User: The target is a helix-turn-helix protein from Alphaproteobacteria.

Target sequence: MDNEPWQRRAKAAGLSQKMLAEMTGRPVNTISRQIRGEHGAVPLHLIAVITAWELMGEEQRDEWRRLLAREAARQDAAG

Starting nanobody, numbered sequentially: QVQLQESGGGLVQAGGSLRLSCAASAAIFSSNFMGWYRQAPGKERAAAAAALSENLTFAADSVKGRFTISRDNAKNTVYLQMNSLKPEDTAVYYCAALVLSDLSKFYWGQGTQVTVSS

Co-folded model of the target and the binder:
Amino acid sequence: MDNEPWQRRAKAAGLSQKMLAEMTGRPVNTISRQIRGEHGAVPLHLIAVITAWELMGEEQRDEWRRLLAREAARQDAAG
Amino acid sequence: QVQLQESGGGLVQAGGSLRLSCAASAAIFSSNFMGWYRQAPGKERAAAAAALSENLTFAADSVKGRFTISRDNAKNTVYLQMNSLKPEDTAVYYCAALVLSDLSKFYWGQGTQVTVSS
């Protein structure tokens, strides 16, 4: 089923499954299955990310991604 | 144990104010996203306001200028100040904390009901 509401909603907001995978640190295939609801409801954390992204302008979205990249770099350096 | 605890909901007349509180553990409070979400009857849960960092906050257009998110670092608590409330603000309000690089650190509260009478 390629026609799932949350999949289309994320796409309409410009939030690709690849971006979701990068932002959440999960494999793209995992994100793809979850956003389609293959075995149940779409996880609340994905709904939370998508709905927050929809409210953001381009600058806010860029800053959010920069914050996440900085956190990943700090974790790598610490570890 | 409850990782996030909302409080401050209730019944209020249109035009009134409420302040919601979300108490979090120190580990959760250091997350790179804290937000308030709401779910009205028959609708999907959606973001109302969020803080991406100390200095980067935003609110949905429908509540912009009326709702303000803020923090108290000493109490590990995030607040949602809701002013000029309208009947369409009636919903269950949920606090959320997301550590997006580690989804084992994703948390929702139990929700607090806000009812705005006309």

All structures and binding effects here are computed predictions, not measurements.

For the first round, explain what F58Y/S101T/L103M does to binding.

Model: It is predicted to impair binding. In the parent, F58 rests on target L55, M56 and Q60, S101 grazes the target, and L103 meets target T24, R26 and H45. The variant has no reliable modelled pose, so its contacts cannot explain the loss. The parent stays.

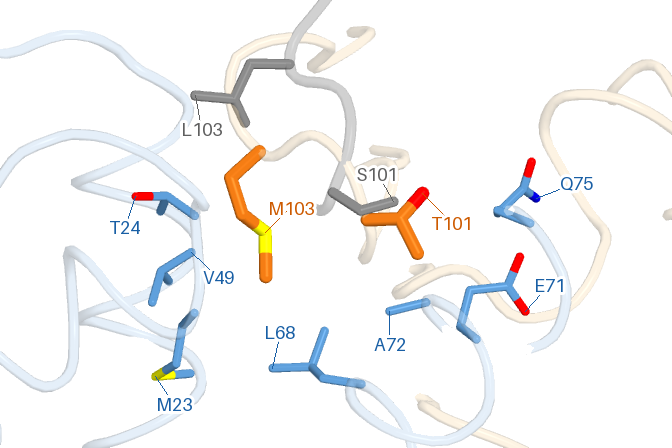
L103M and S101T near target M23, T24 and E71, with old side chains gray, new ones orange and target residues blue. Each close-up shows one of several predicted models, with close polar atoms joined by dashes; the discussion ignores those that don't recur across predictions.

User: Does S101Y enhance binding?

Model: No, predicted binding is about the same. The CDR3 serine only brushes target M23, E71 and Q75. Tyrosine lies against E71, A72 and Q75 without evident benefit, and is not kept.

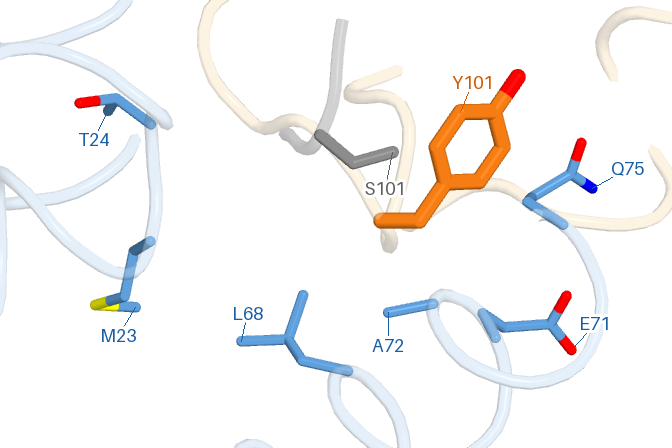
S101Y beside target E71, A72 and Q75.

User: Should L56W/S101A/L103M go into affinity maturation?

Model: It is optional; predicted binding seems unaffected. In CDR2, W56 reaches target E59 as well as E63. A101 has no lasting contact, and M103 keeps only target T24, while L100 picks up target L67 and F106 target A48. Gains and losses may cancel, and the parent stays.

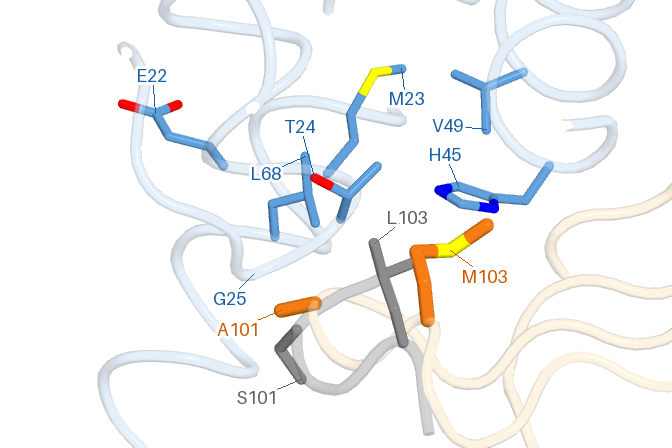
L103M and S101A near target M23, T24 and H45.

User: Explain what S101W does.

Model: It leaves predicted binding essentially unchanged. Tryptophan leans on target E71 and Q75, and F106 gains target A48. As with tyrosine, a ring against these polar residues seems to add little, so it is dropped.

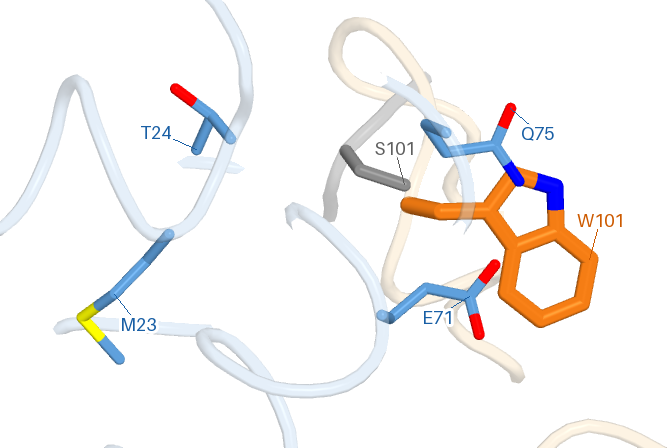
S101W beside target E71 and Q75.

User: Does F58Y/L100K/F106W enhance binding?

Model: No, it reduces predicted binding, and no dependable pose emerges. Lysine puts a charge where L100 meets hydrophobic target W64 and L68, and tryptophan enlarges the ring that touched target H45. Both variants with uncertain poses share F58Y, making it a suspect, though it is never tested alone. The parent stays.

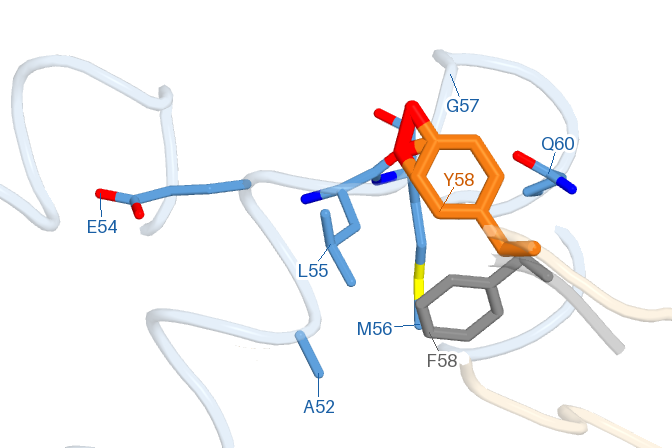
F58Y near target L55, M56 and Q60.

User: Should F106I be carried forward?

Model: Yes, it is predicted to boost binding and becomes the parent. Isoleucine keeps phenylalanine's contact with target H45, while L98, L103 and S104 gain target W64, L68 and H45, respectively. The smaller side chain may let CDR3 settle closer.

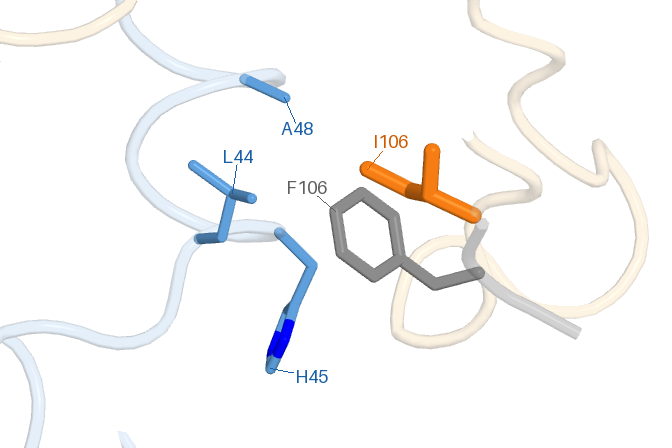
F106I beside target L44, H45 and A48.

User: Explain what F58V/D102P/I106Y does.

Model: It weakens predicted binding and is discarded. V58 loses target M56, P102 trades a faint touch on target T24 for Q75, and Y106 extends to target A48 and V49. Despite some new contacts elsewhere, S101 lets go of target E71, and L103 of target M23 and V49. CDR3 may be displaced, but no single replacement can be blamed.

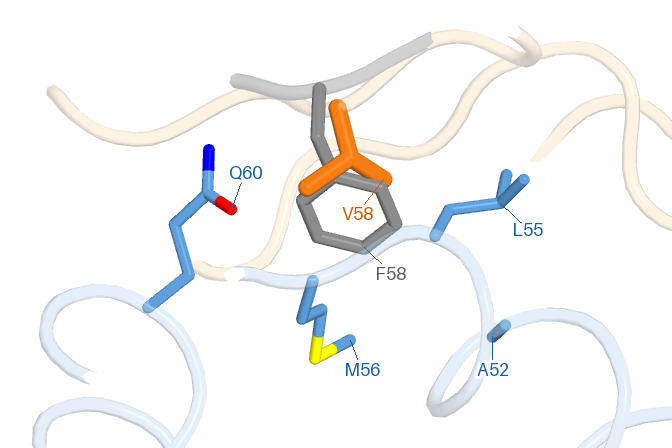
F58V near target L55, M56 and Q60.

User: Does F33L/F58V/S101N enhance binding?

Model: Yes, it enhances predicted binding and is the new parent. In CDR1, L33 keeps target W64 but gives up A52 and M56. V58 holds target L55 and M56, while L52 takes up target Q60. N101 retains target E71 and Q75. Trimming two rings may improve the fit, though the credit belongs to the whole set.

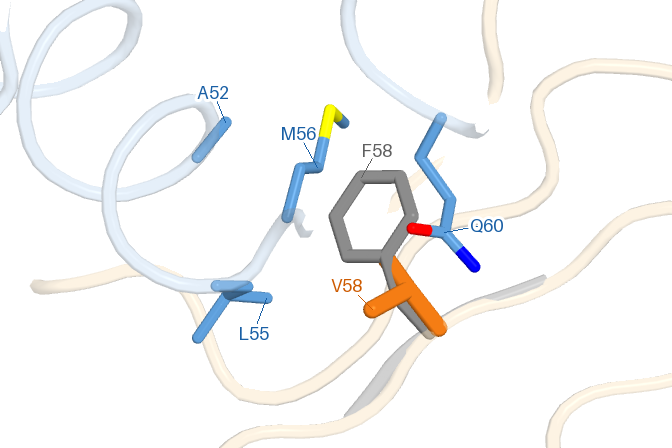
F58V beside target A52, L55 and M56.

User: Should L33F/L56K/S104N go forward?

Model: No, it is predicted to undermine binding severely. F33 regains target A52, and K56 forms a salt bridge with target E63. However, N104 lacks serine's hydrogen bond to target R26, L52 and L103 both leave target W64, and L103 loses its backbone hydrogen bond with target M23. The salt bridge apparently cannot compensate.

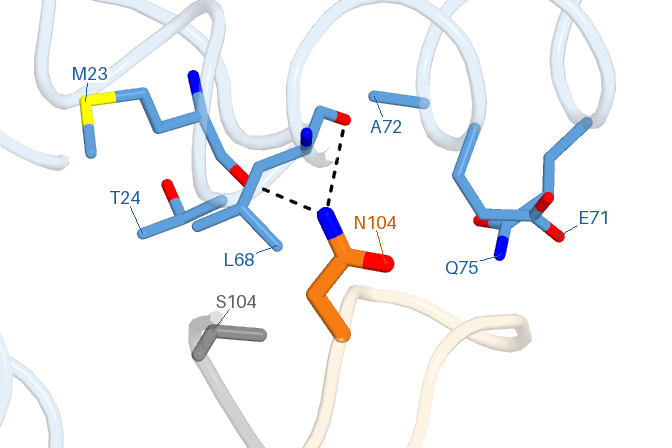
S104N near target M23, T24 and L68, with the old binder laid onto the new pose.

User: Explain what L52V does.

Model: It leaves predicted binding about level. Valine still meets target M56, Q60 and E63 but falls short of W64, so that contact seems dispensable for this CDR2 position. The parent keeps leucine.

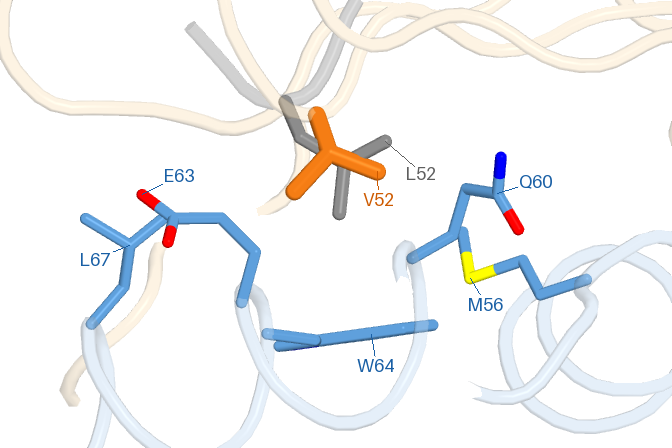
L52V near target M56, Q60, E63 and W64.

User: Does D102G enhance binding?

Model: No, predicted binding drops sharply, so aspartate stays. It only skims target M23 and T24, yet with glycine, N101 loses target E71 and L103 loses both its packing and its backbone bond with target M23. Aspartate probably helps shape the loop, which flexible glycine would loosen.

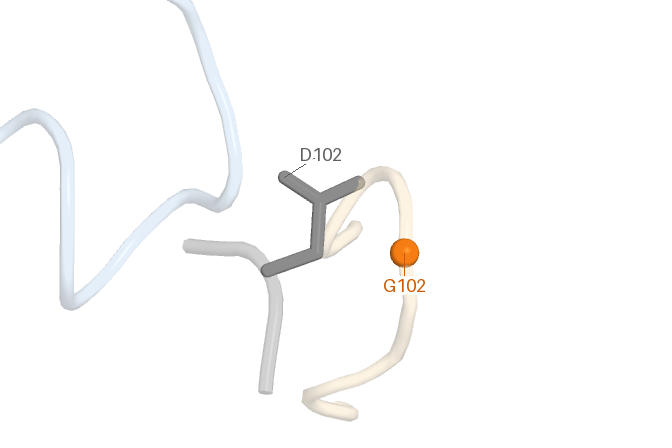
D102G, with the old binder laid onto the new pose and no target residue close enough to draw.

User: Should L33S/T57Y/L103Y be included?

Model: No, it seems to undermine predicted binding. Small, polar S33 hardly reaches target W64, and Y57, like threonine, only grazes target Q60. Y103 hydrogen-bonds to target W64 but lacks leucine's contact with L68 and backbone bond with M23. Poorer hydrophobic packing may contribute, though the three effects are inseparable.

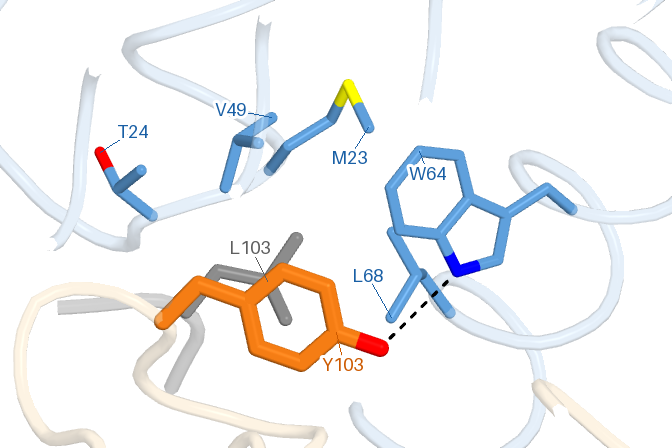
L103Y among target M23, T24, V49, W64 and L68.

User: Explain what L103V does.

Model: It impairs predicted binding and is not kept. Leucine nestles among target M23, V49, W64 and L68, whereas valine only brushes T24, G25 and R26. The backbone bond with M23 goes, although S104 gains one with target T24. Valine is probably too short for this hydrophobic patch.

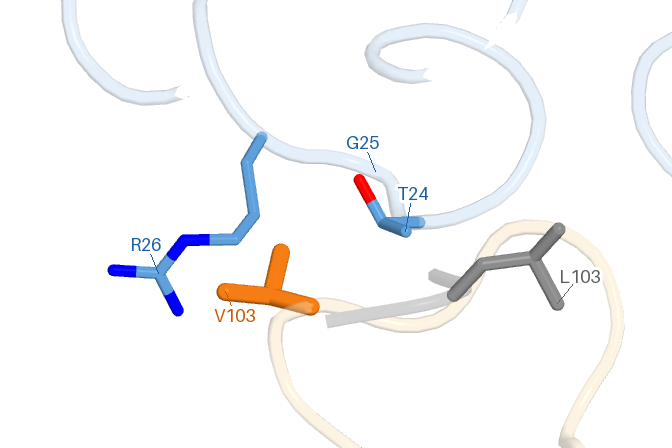
L103V near target T24, G25 and R26, with the old binder laid onto the new pose.

User: Does L56T/L100F/I106F enhance binding?

Model: No, it greatly reduces predicted binding, and the parent stays. T56 loses target E63, F100 swaps target E71 for W64, and F106 still touches target H45. L103 shifts from target M23 toward R26 and H45, and N101 leaves target E71 and takes over the backbone bond with M23. The two rings may push CDR3 out of register.

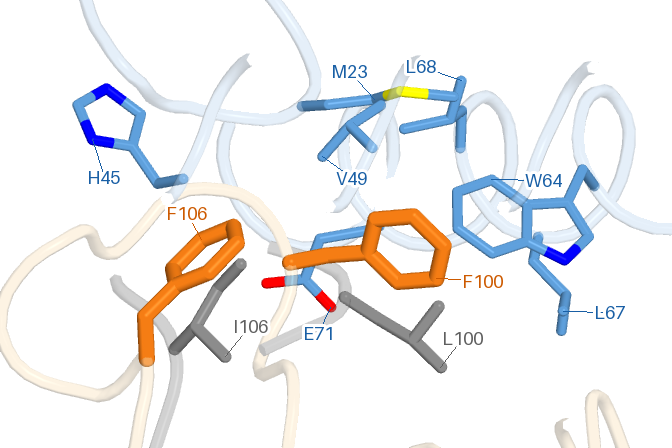
L100F and I106F near target H45, W64, L67 and L68.

User: Should S104K go into affinity maturation?

Model: No, it is expected to undermine binding badly. Serine hydrogen-bonds to target R26 and touches H45. Lysine merely lies against R26, bringing two positive charges together, and L103 loses its backbone bond with target M23.

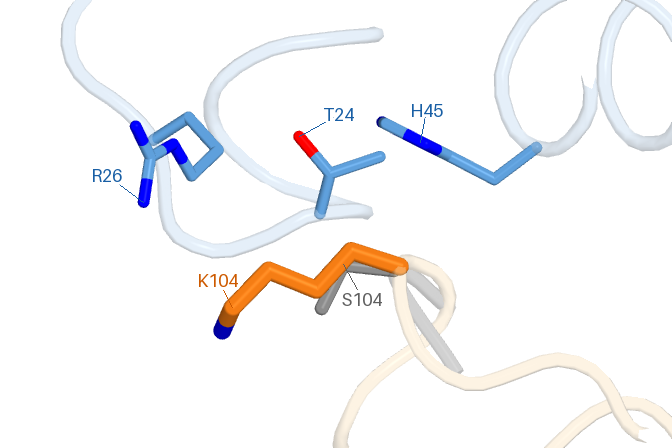
S104K beside target T24, R26 and H45.

User: Explain what S104Y does.

Model: It lowers predicted binding, though less than lysine does. Tyrosine covers target T24, R26 and H45 but makes no hydrogen bond to R26. Asparagine and lysine also lack that bond, suggesting that serine's small size places its hydroxyl well. Serine stays.

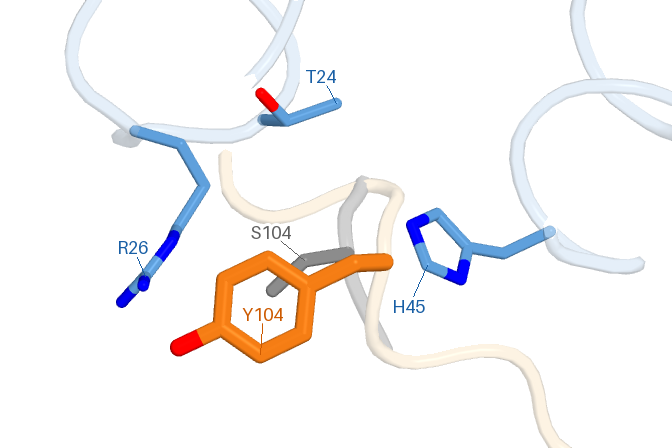
S104Y beside target T24, R26 and H45.

User: Does A50I enhance binding?

Model: Yes, it enhances predicted binding and is kept. The CDR2 alanine has no consistent contact, while isoleucine reaches target A52 and M56, although binder A47 loses target L55. It plausibly fills hydrophobic space left by F33L, which gave up those same two residues.

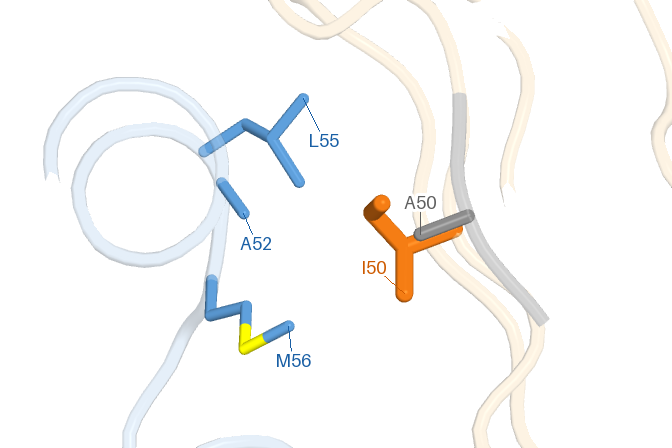
A50I beside target A52, L55 and M56.

User: Which design is best overall, and what does this target want?

Model: The best is F33L/A50I/F58V/S101N/F106I, with a confidently modelled interface and far better predicted binding than the start.

Final sequence: QVQLQESGGGLVQAGGSLRLSCAASAAIFSSNLMGWYRQAPGKERAAAAIALSENLTVAADSVKGRFTISRDNAKNTVYLQMNSLKPEDTAVYYCAALVLNDLSKIYWGQGTQVTVSS

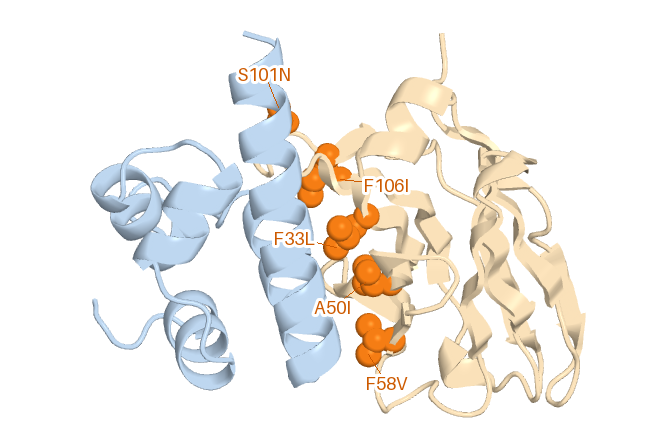
The final complex, with the target pale blue, the binder pale orange and side chains that differ from the start as orange spheres.

The predictions favor aliphatic side chains against the target's helices. Binder I50 and V58 cover the patch formed by target A52, L55 and M56. L33, L98 and L103 gather around target W64, L100 meets target L67 and L68, and I106 suits target H45. The untested framework contacts include Y37 hydrogen-bonding to the backbone of target A48, and W108 resting on target L44 and A48.

They also favor preserving CDR3's shape: aspartate at 102, leucine at 103 with its backbone bond to target M23, and serine at 104 bonding to target R26. Position 101 tolerates varied sizes, and 52 accepts valine.

They disfavor glycine at 102, valine at 103, and lysine or tyrosine at 104. Rings at 106 also look less suitable, while the evidence against tyrosine at 58 and lysine or phenylalanine at 100 comes only from combined replacements.